Student: The target is the HTH-type transcriptional repressor CzrA from Arachnia: MDGVPAARISDYEPVSALFKALANPVRAAIVHLLSDRERTVGQLVEALGLPQPLVSQHLRVLRGALMVATRRQGQEIWYSVCDQHVAHILGDAMKHTQEGKHDHDH

The starting design is a 77-residue minibinder: SNYYLSEDTIYEILKGVLPPNFYVDVIDRDPDIADVVVYYMKPSGETLQGIFEVDKNNTTIDELIKRYREKAKELVQ

The predicted pose of the binder on its target:
Amino acid sequence: MDGVPAARISDYEPVSALFKALANPVRAAIVHLLSDRERTVGQLVEALGLPQPLVSQHLRVLRGALMVATRRQGQEIWYSVCDQHVAHILGDAMKHTQEGKHDHDH
Amino acid sequence: SNYYLSEDTIYEILKGVLPPNFYVDVIDRDPDIADVVVYYMKPSGETLQGIFEVDKNNTTIDELIKRYREKAKELVQ
């Protein structure tokens, strides 16, 4: 067993999975919509204008990537971002893409 | 059979038996319990949903499919 300990590529698999989960416009929009409050699938469907099965499939990807959490209340599932780090990562990325357009306006 | 049914296995089993306009999601609650969310999308675009629990250690495949069909029947009534 001759592994080199520090900076193993496998140590970066979780953060890689996070960015893969966000590398889709629908999933990014879902995380953005969840950043300020819990929402049900129905509320996300209404906001996105997409079929519910598609929204649910993307939510399943986001849950598997540990980006969203769920809370059951009766016959409804409420979704939220797992923590503020997820919301901040997306928020900063969106801000970065917008700021590139405004840097010229000194 | 008396196999442990993981969340992914439940999802794949039910996905394989869905009739048109039905969709399923399976959400782990803890190591022992998963919630199965059954959706029915009406031709109008309206979606109905219902949820049932699965004890992942103590539910057979036949029982799983039976519970899905019962919930699906509830939704279309």
């Amino acid at each position: 067993m001759d592994g080199v300990p520090a900076a193993r590529i496998s140590d970066y698999e979780p953060v890689s999975a996070l960015f893969k989960a966000l590398a889709n416009p629908v999933r990014a929009a879902i995380v953005h919509l969840l950043s300020d409050r819990e929402r049900t699938v129905g509320q996300l469907v209404e906001a996105l204008g997409l079929p519910q099965p598609l929204v649910s499939q993307h939510l399943r990807v986001l849950r598997g990537a540990l980006m969203v959490a769920t809370r059951r209340q009766g016959q409804e599932i409420w979704y939220s971002v797992c923590d503020q780090h997820v919301a901040h990562i997306l928020g900063d990325a969106m801000k970065h893409t917008q700021e590139g357009k405004h840097d010229h306006d000194h | 059979s008396n196999y442990y049914l993981s969340e992914d296995t439940i999802y794949e089993i039910l996905k394989g038996v869905l009739p048109p306009n039905f969709y399923v999601d399976v959400i782990d609650r803890d190591p022992d319990i998963a919630d199965v969310v059954v959706y029915y999308m009406k031709p109008s675009g309206e979606t109905l949903q219902g949820i049932f629990e699965v004890d992942k250690n103590n539910t057979t495949i036949d029982e799983l499919i039976k519970r899905y069909r019962e919930k699906a029947k509830e939704l279309v009534q």

How does it sit?

Tutor: Its three strands lie against the target, with its first helix alongside. Binder E7, D8 and D25 form salt bridges with target R60, and D25 also pairs with R63. Binder I27, V37 and I51 gather around target I77, while Y23 and Y39 rest near target P53 and Q52. All structures and outcomes here are computed, not measured by experiment.

Student: Is K71L a stronger binder, a weaker one, or no different?

Tutor: No real difference is predicted. Neither lysine nor leucine at this site in the binder's second helix holds a steady target contact. The starting design remains the baseline.

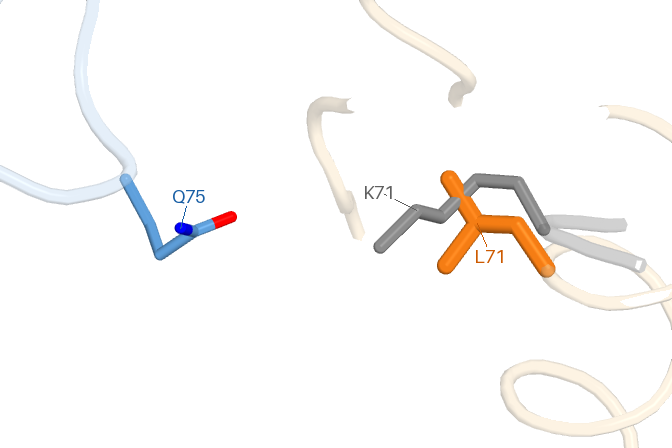
K71L near target Q75, with the old side chain gray, the new one orange and target residues blue. The close-ups each come from a single predicted structure, whose polar contacts are dashed; only those that persist from model to model count as bonds in the text.

Student: What's the likely effect of Y39F?

Tutor: Likely no real change, so it isn't kept. The ring on the second strand still lies against target Q52 and now touches V41, suggesting the hydroxyl adds little.

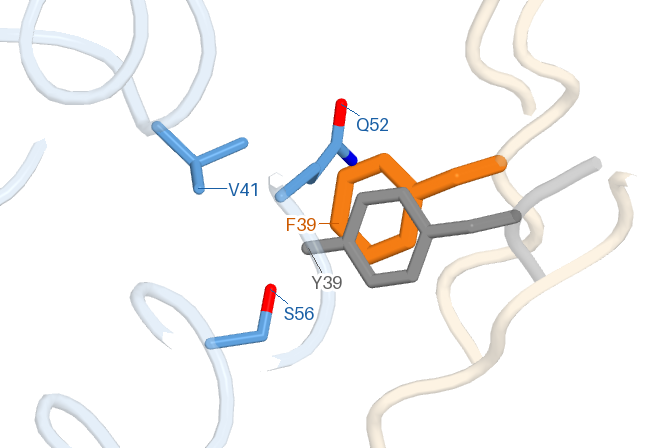
Y39F with target V41, Q52 and S56.

Student: Is binding preserved, improved or reduced following Q49E?

Tutor: Reduced, by prediction, and the baseline stands. The third-strand glutamine hydrogen-bonds to the backbone of target Q75. Glutamate lacks its amide donor, which may matter, but the mutant has no reliable pose to inspect.

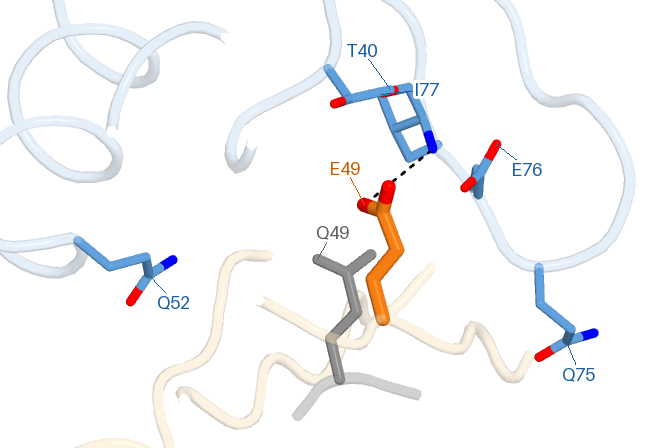
Q49E with target T40, Q52, Q75, E76 and I77.

Student: Does V26I improve the fit?

Tutor: No, predicted binding worsens, so valine stays. This first-strand residue hydrogen-bonds through its backbone to target R60 and R63. Isoleucine has the same backbone, yet its placement is uncertain, and the contacts don't explain the loss.

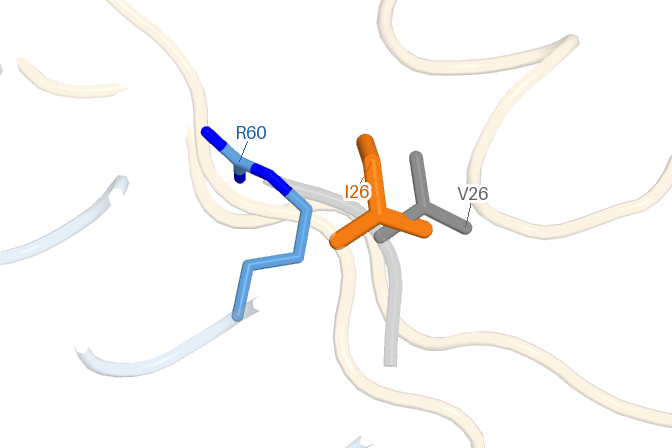
V26I beside target R60.

Student: Is D25Y likely to hurt the interaction?

Tutor: Yes, it likely hurts badly and is dropped. No convincing complex emerges. A bulky neutral ring presumably cannot replace the aspartate's salt bridges to target R60 and R63.

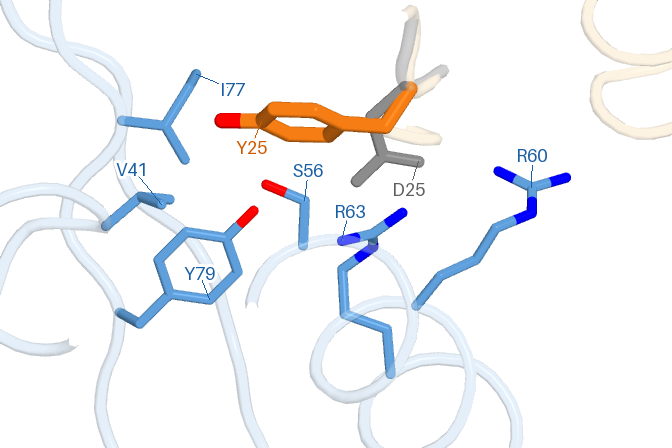
D25Y laid onto the earlier design's pose, with target V41, S56, R60, R63, I77 and Y79.

Student: Might Y23D with I51V bind more poorly?

Tutor: No, it should bind far better, and it becomes the baseline. On the first strand, Y23 only leans on target P53, whereas D23 also touches Q52 and hydrogen-bonds to it. On the third, V51 retains isoleucine's packing with target R72, Q75 and I77 and its backbone bond to Q75. Binder Y39 also gains target V41, and binder K71 bonds to target Q75. The changes come together, so neither gets sole credit.

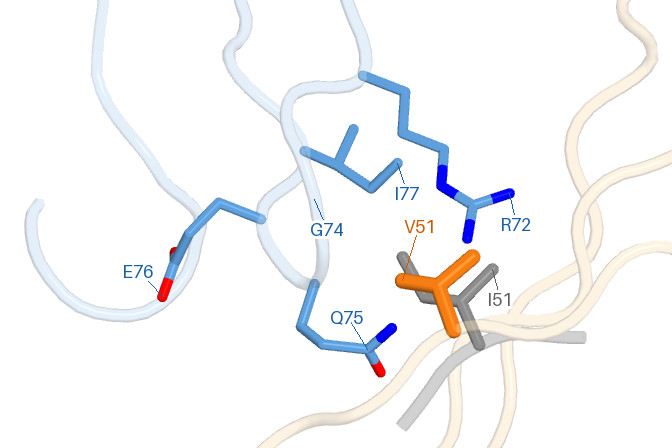
I51V with target R72, G74, Q75, E76 and I77.

Student: Stronger, weaker or unchanged with D23E?

Tutor: Much weaker in the prediction, so D23 stays. Glutamate still touches target P53 but loses Q52, while binder V51 loses target I77 and binder K71 loses target Q75. The charge is identical, so the extra length is the probable culprit.

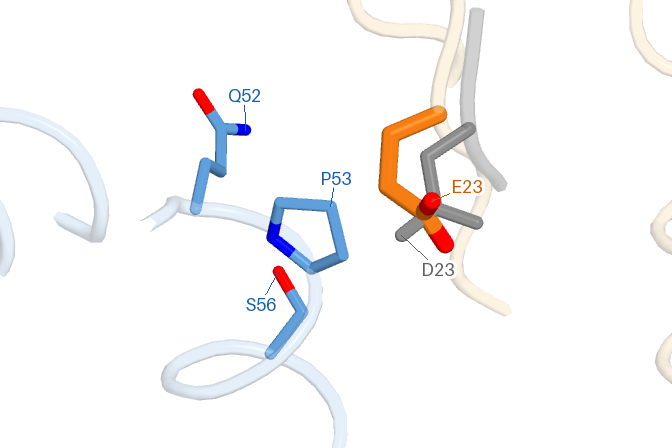
D23E with target Q52, P53 and S56.

Student: What should I expect from I27Y?

Tutor: Likely a large loss in binding, and it isn't kept. The first-strand isoleucine nestles among target R63, T70 and I77. Tyrosine may be too big there, though the mutant's pose is too uncertain to tell.

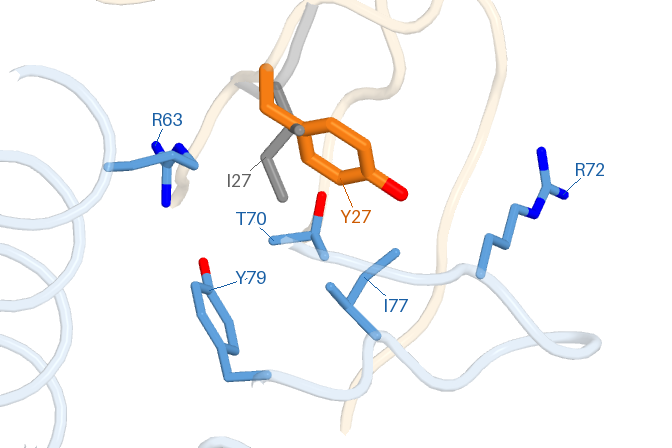
I27Y with target R63, T70, R72, I77 and Y79.

Student: Does Y11A preserve, improve or reduce binding?

Tutor: It sharply reduces predicted binding, so tyrosine stays. Alanine in the first helix cannot reach target R60 as the ring does. Binder E7, D8 and V26 also lose their bonds to that arginine, suggesting the ring holds it in position.

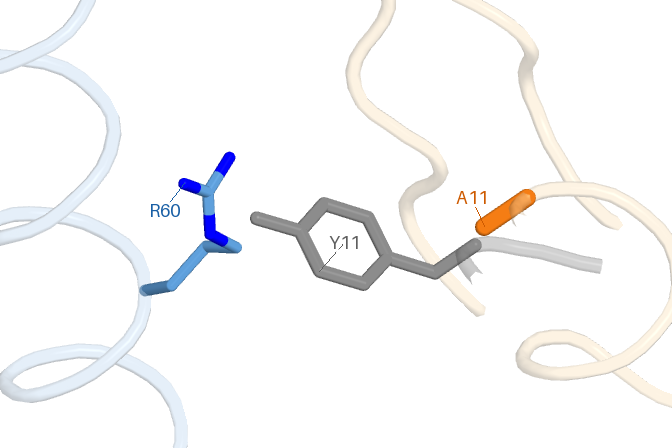
Y11A beside target R60.

Student: Do E7Q and V51P together improve complementarity?

Tutor: No, modelled binding worsens greatly, and both are dropped. Q7 trades a salt bridge with target R60 for a hydrogen bond. P51, lacking a backbone NH, loses the bond to target Q75, as well as contact with I77. Binder E53 and K71 lose their partners too. Either change could be responsible.

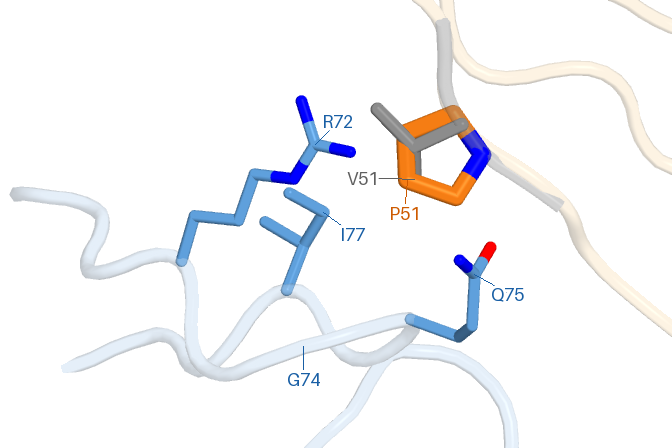
V51P with target R72, G74, Q75 and I77.

Student: Would I27V hurt?

Tutor: No, the interaction probably stays about the same, and the baseline holds. Valine keeps target R63 and T70 but loses I77, and binder V51, E53 and K71 shed contacts. Those particular contacts seem dispensable here.

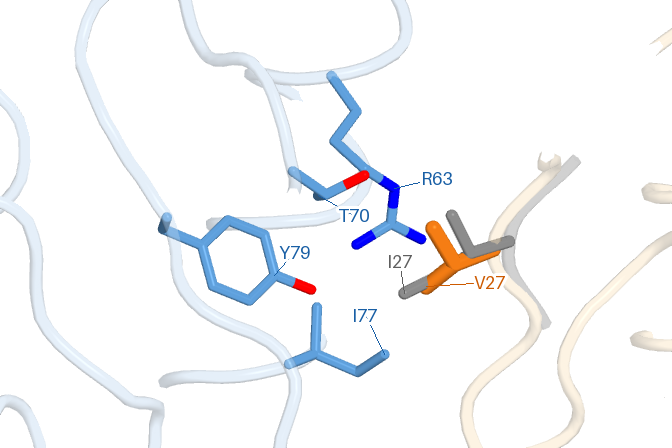
I27V with target R63, T70, I77 and Y79.

Student: Might E7L bind more poorly?

Tutor: Yes, poorer binding is expected, so glutamate stays. Leucine forms no lasting contact, and both the salt bridge and binder V26's backbone bond to target R60 vanish. The charge probably helps anchor that arginine.

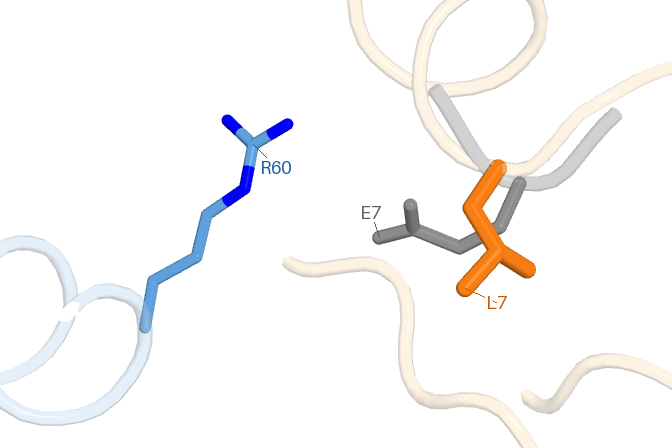
E7L beside target R60.

Student: And Q49E on the present baseline: stronger, weaker or no change?

Tutor: A stronger binder is predicted, making this the new baseline. Instead of bonding to the backbone of target Q75, E49 bonds to that of I77 and lies against E76. Binder V51 also gains target E76, although binder E53 loses its salt bridge to target R72. The same change is unfavorable without Y23D and I51V, so its value apparently depends on that background.

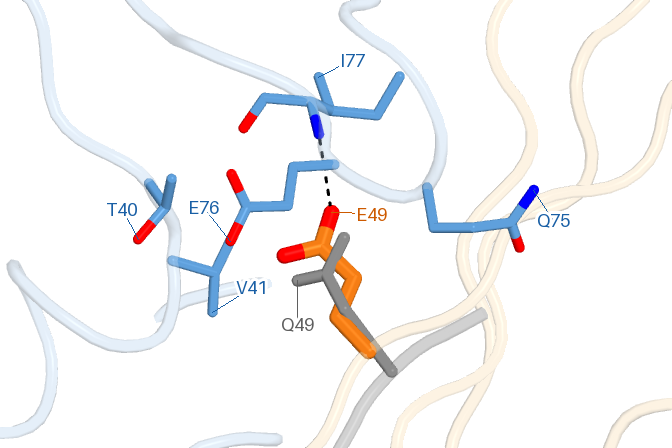
Q49E with target T40, V41, Q75, E76 and I77.

Student: What's the likely effect of D8F with Y39N?

Tutor: Likely a heavy loss, so neither is kept. The pair removes an acid facing target R60 and a ring covering target V41 and Q52. With no dependable pose, their shares can't be separated.

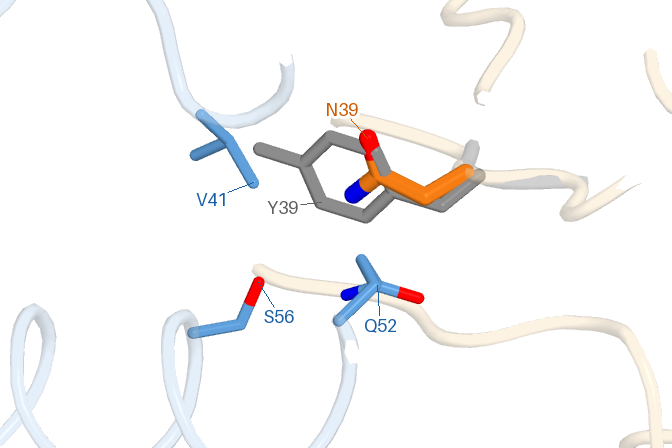
Y39N laid onto the earlier design's pose, with target V41, Q52 and S56.

Student: Is binding preserved, improved or reduced with Y11D and D23F?

Tutor: Greatly reduced, as predicted for a mutant that finds no clear placement, and the baseline stands. It gives up the ring against target R60 and the short acid bonding to target Q52. Earlier single changes suggest both matter.

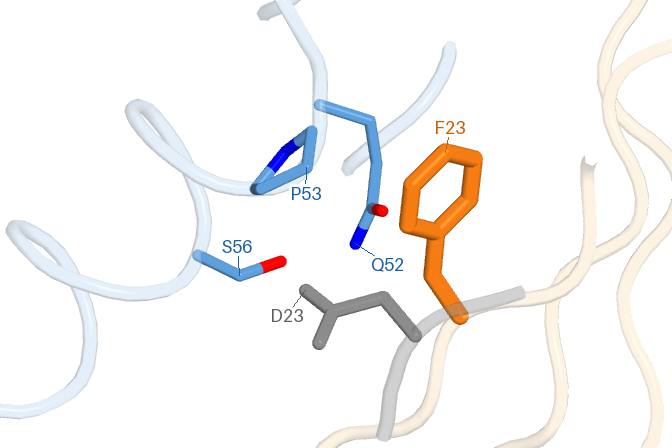
D23F with target Q52, P53 and S56.

Student: Does D8N with I27E improve the fit?

Tutor: No, computed binding is far worse, and both are dropped. N8 only grazes target R60, where aspartate makes a salt bridge. E27 keeps target R63 and hydrogen-bonds to T70 but leaves I77. Losing one charge or placing another beside a hydrophobic residue could each be costly.

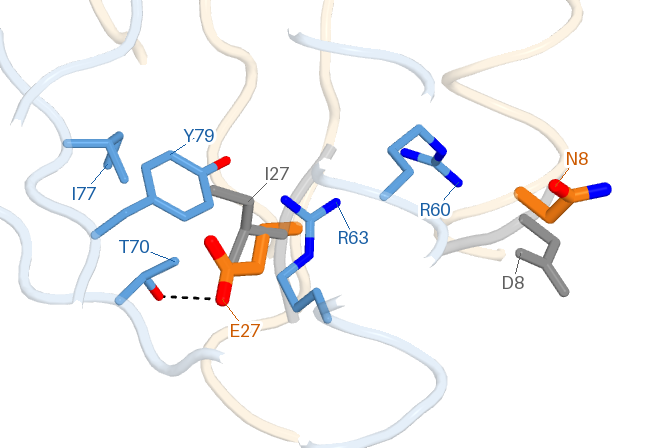
I27E and D8N with target R60, R63, T70, I77 and Y79.

Student: Is D25T likely to hurt?

Tutor: Yes, it likely hurts a great deal, so aspartate stays. Threonine merely brushes target R60, R63 and Y79, and new salt bridges from binder E7 to target R63 and binder E53 to target R72 don't compensate. Since small threonine and large tyrosine both fare badly, the missing charge is the likely cause.

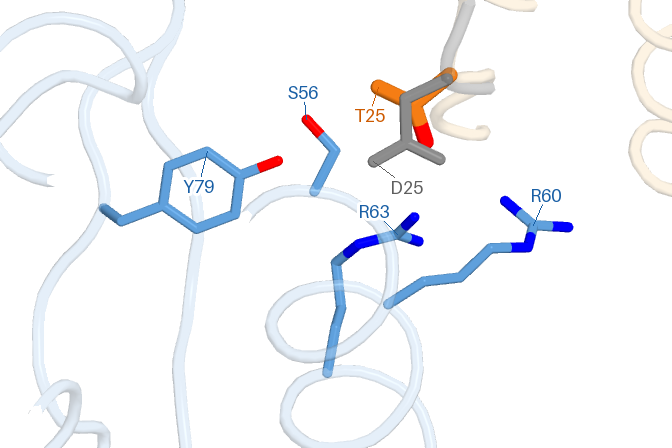
D25T with target S56, R60, R63 and Y79.

Student: Which design is best overall?

Tutor: The one carrying Y23D, Q49E and I51V, which has a confidently modelled interface and is predicted to bind far better than the start: SNYYLSEDTIYEILKGVLPPNFDVDVIDRDPDIADVVVYYMKPSGETLEGVFEVDKNNTTIDELIKRYREKAKELVQ

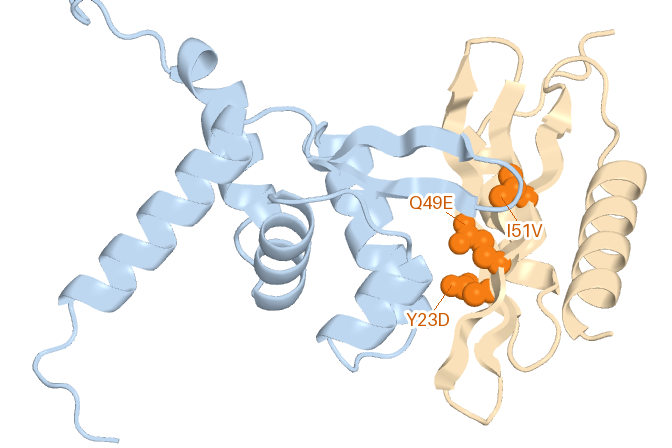
The final complex, with the target pale blue, the binder pale orange and side chains that differ from the start as orange spheres.

Student: So what does this target want from a binder?

Tutor: The predictions favor acids around target R60 and R63: aspartate at binder position 25, glutamate at 7 and probably aspartate at 8, which is only changed in pairs. They also favor tyrosine at 11 against target R60, and valine over isoleucine at 26.

Near target Q52 and P53, they favor a short aspartate at binder position 23 and tolerate either tyrosine or phenylalanine at 39. Around target I77, modest branched hydrophobic side chains suit positions 27 and 51, with the backbone at 51 free to bond to target Q75. Glutamate at 49 is favored only with D23 and V51 present.

They argue against removing the acids facing the arginines, stripping the ring from 11, lengthening 23 or putting a bulky ring at 27. Proline at 51 and glutamate at 27 are also suspect, though neither is tried alone.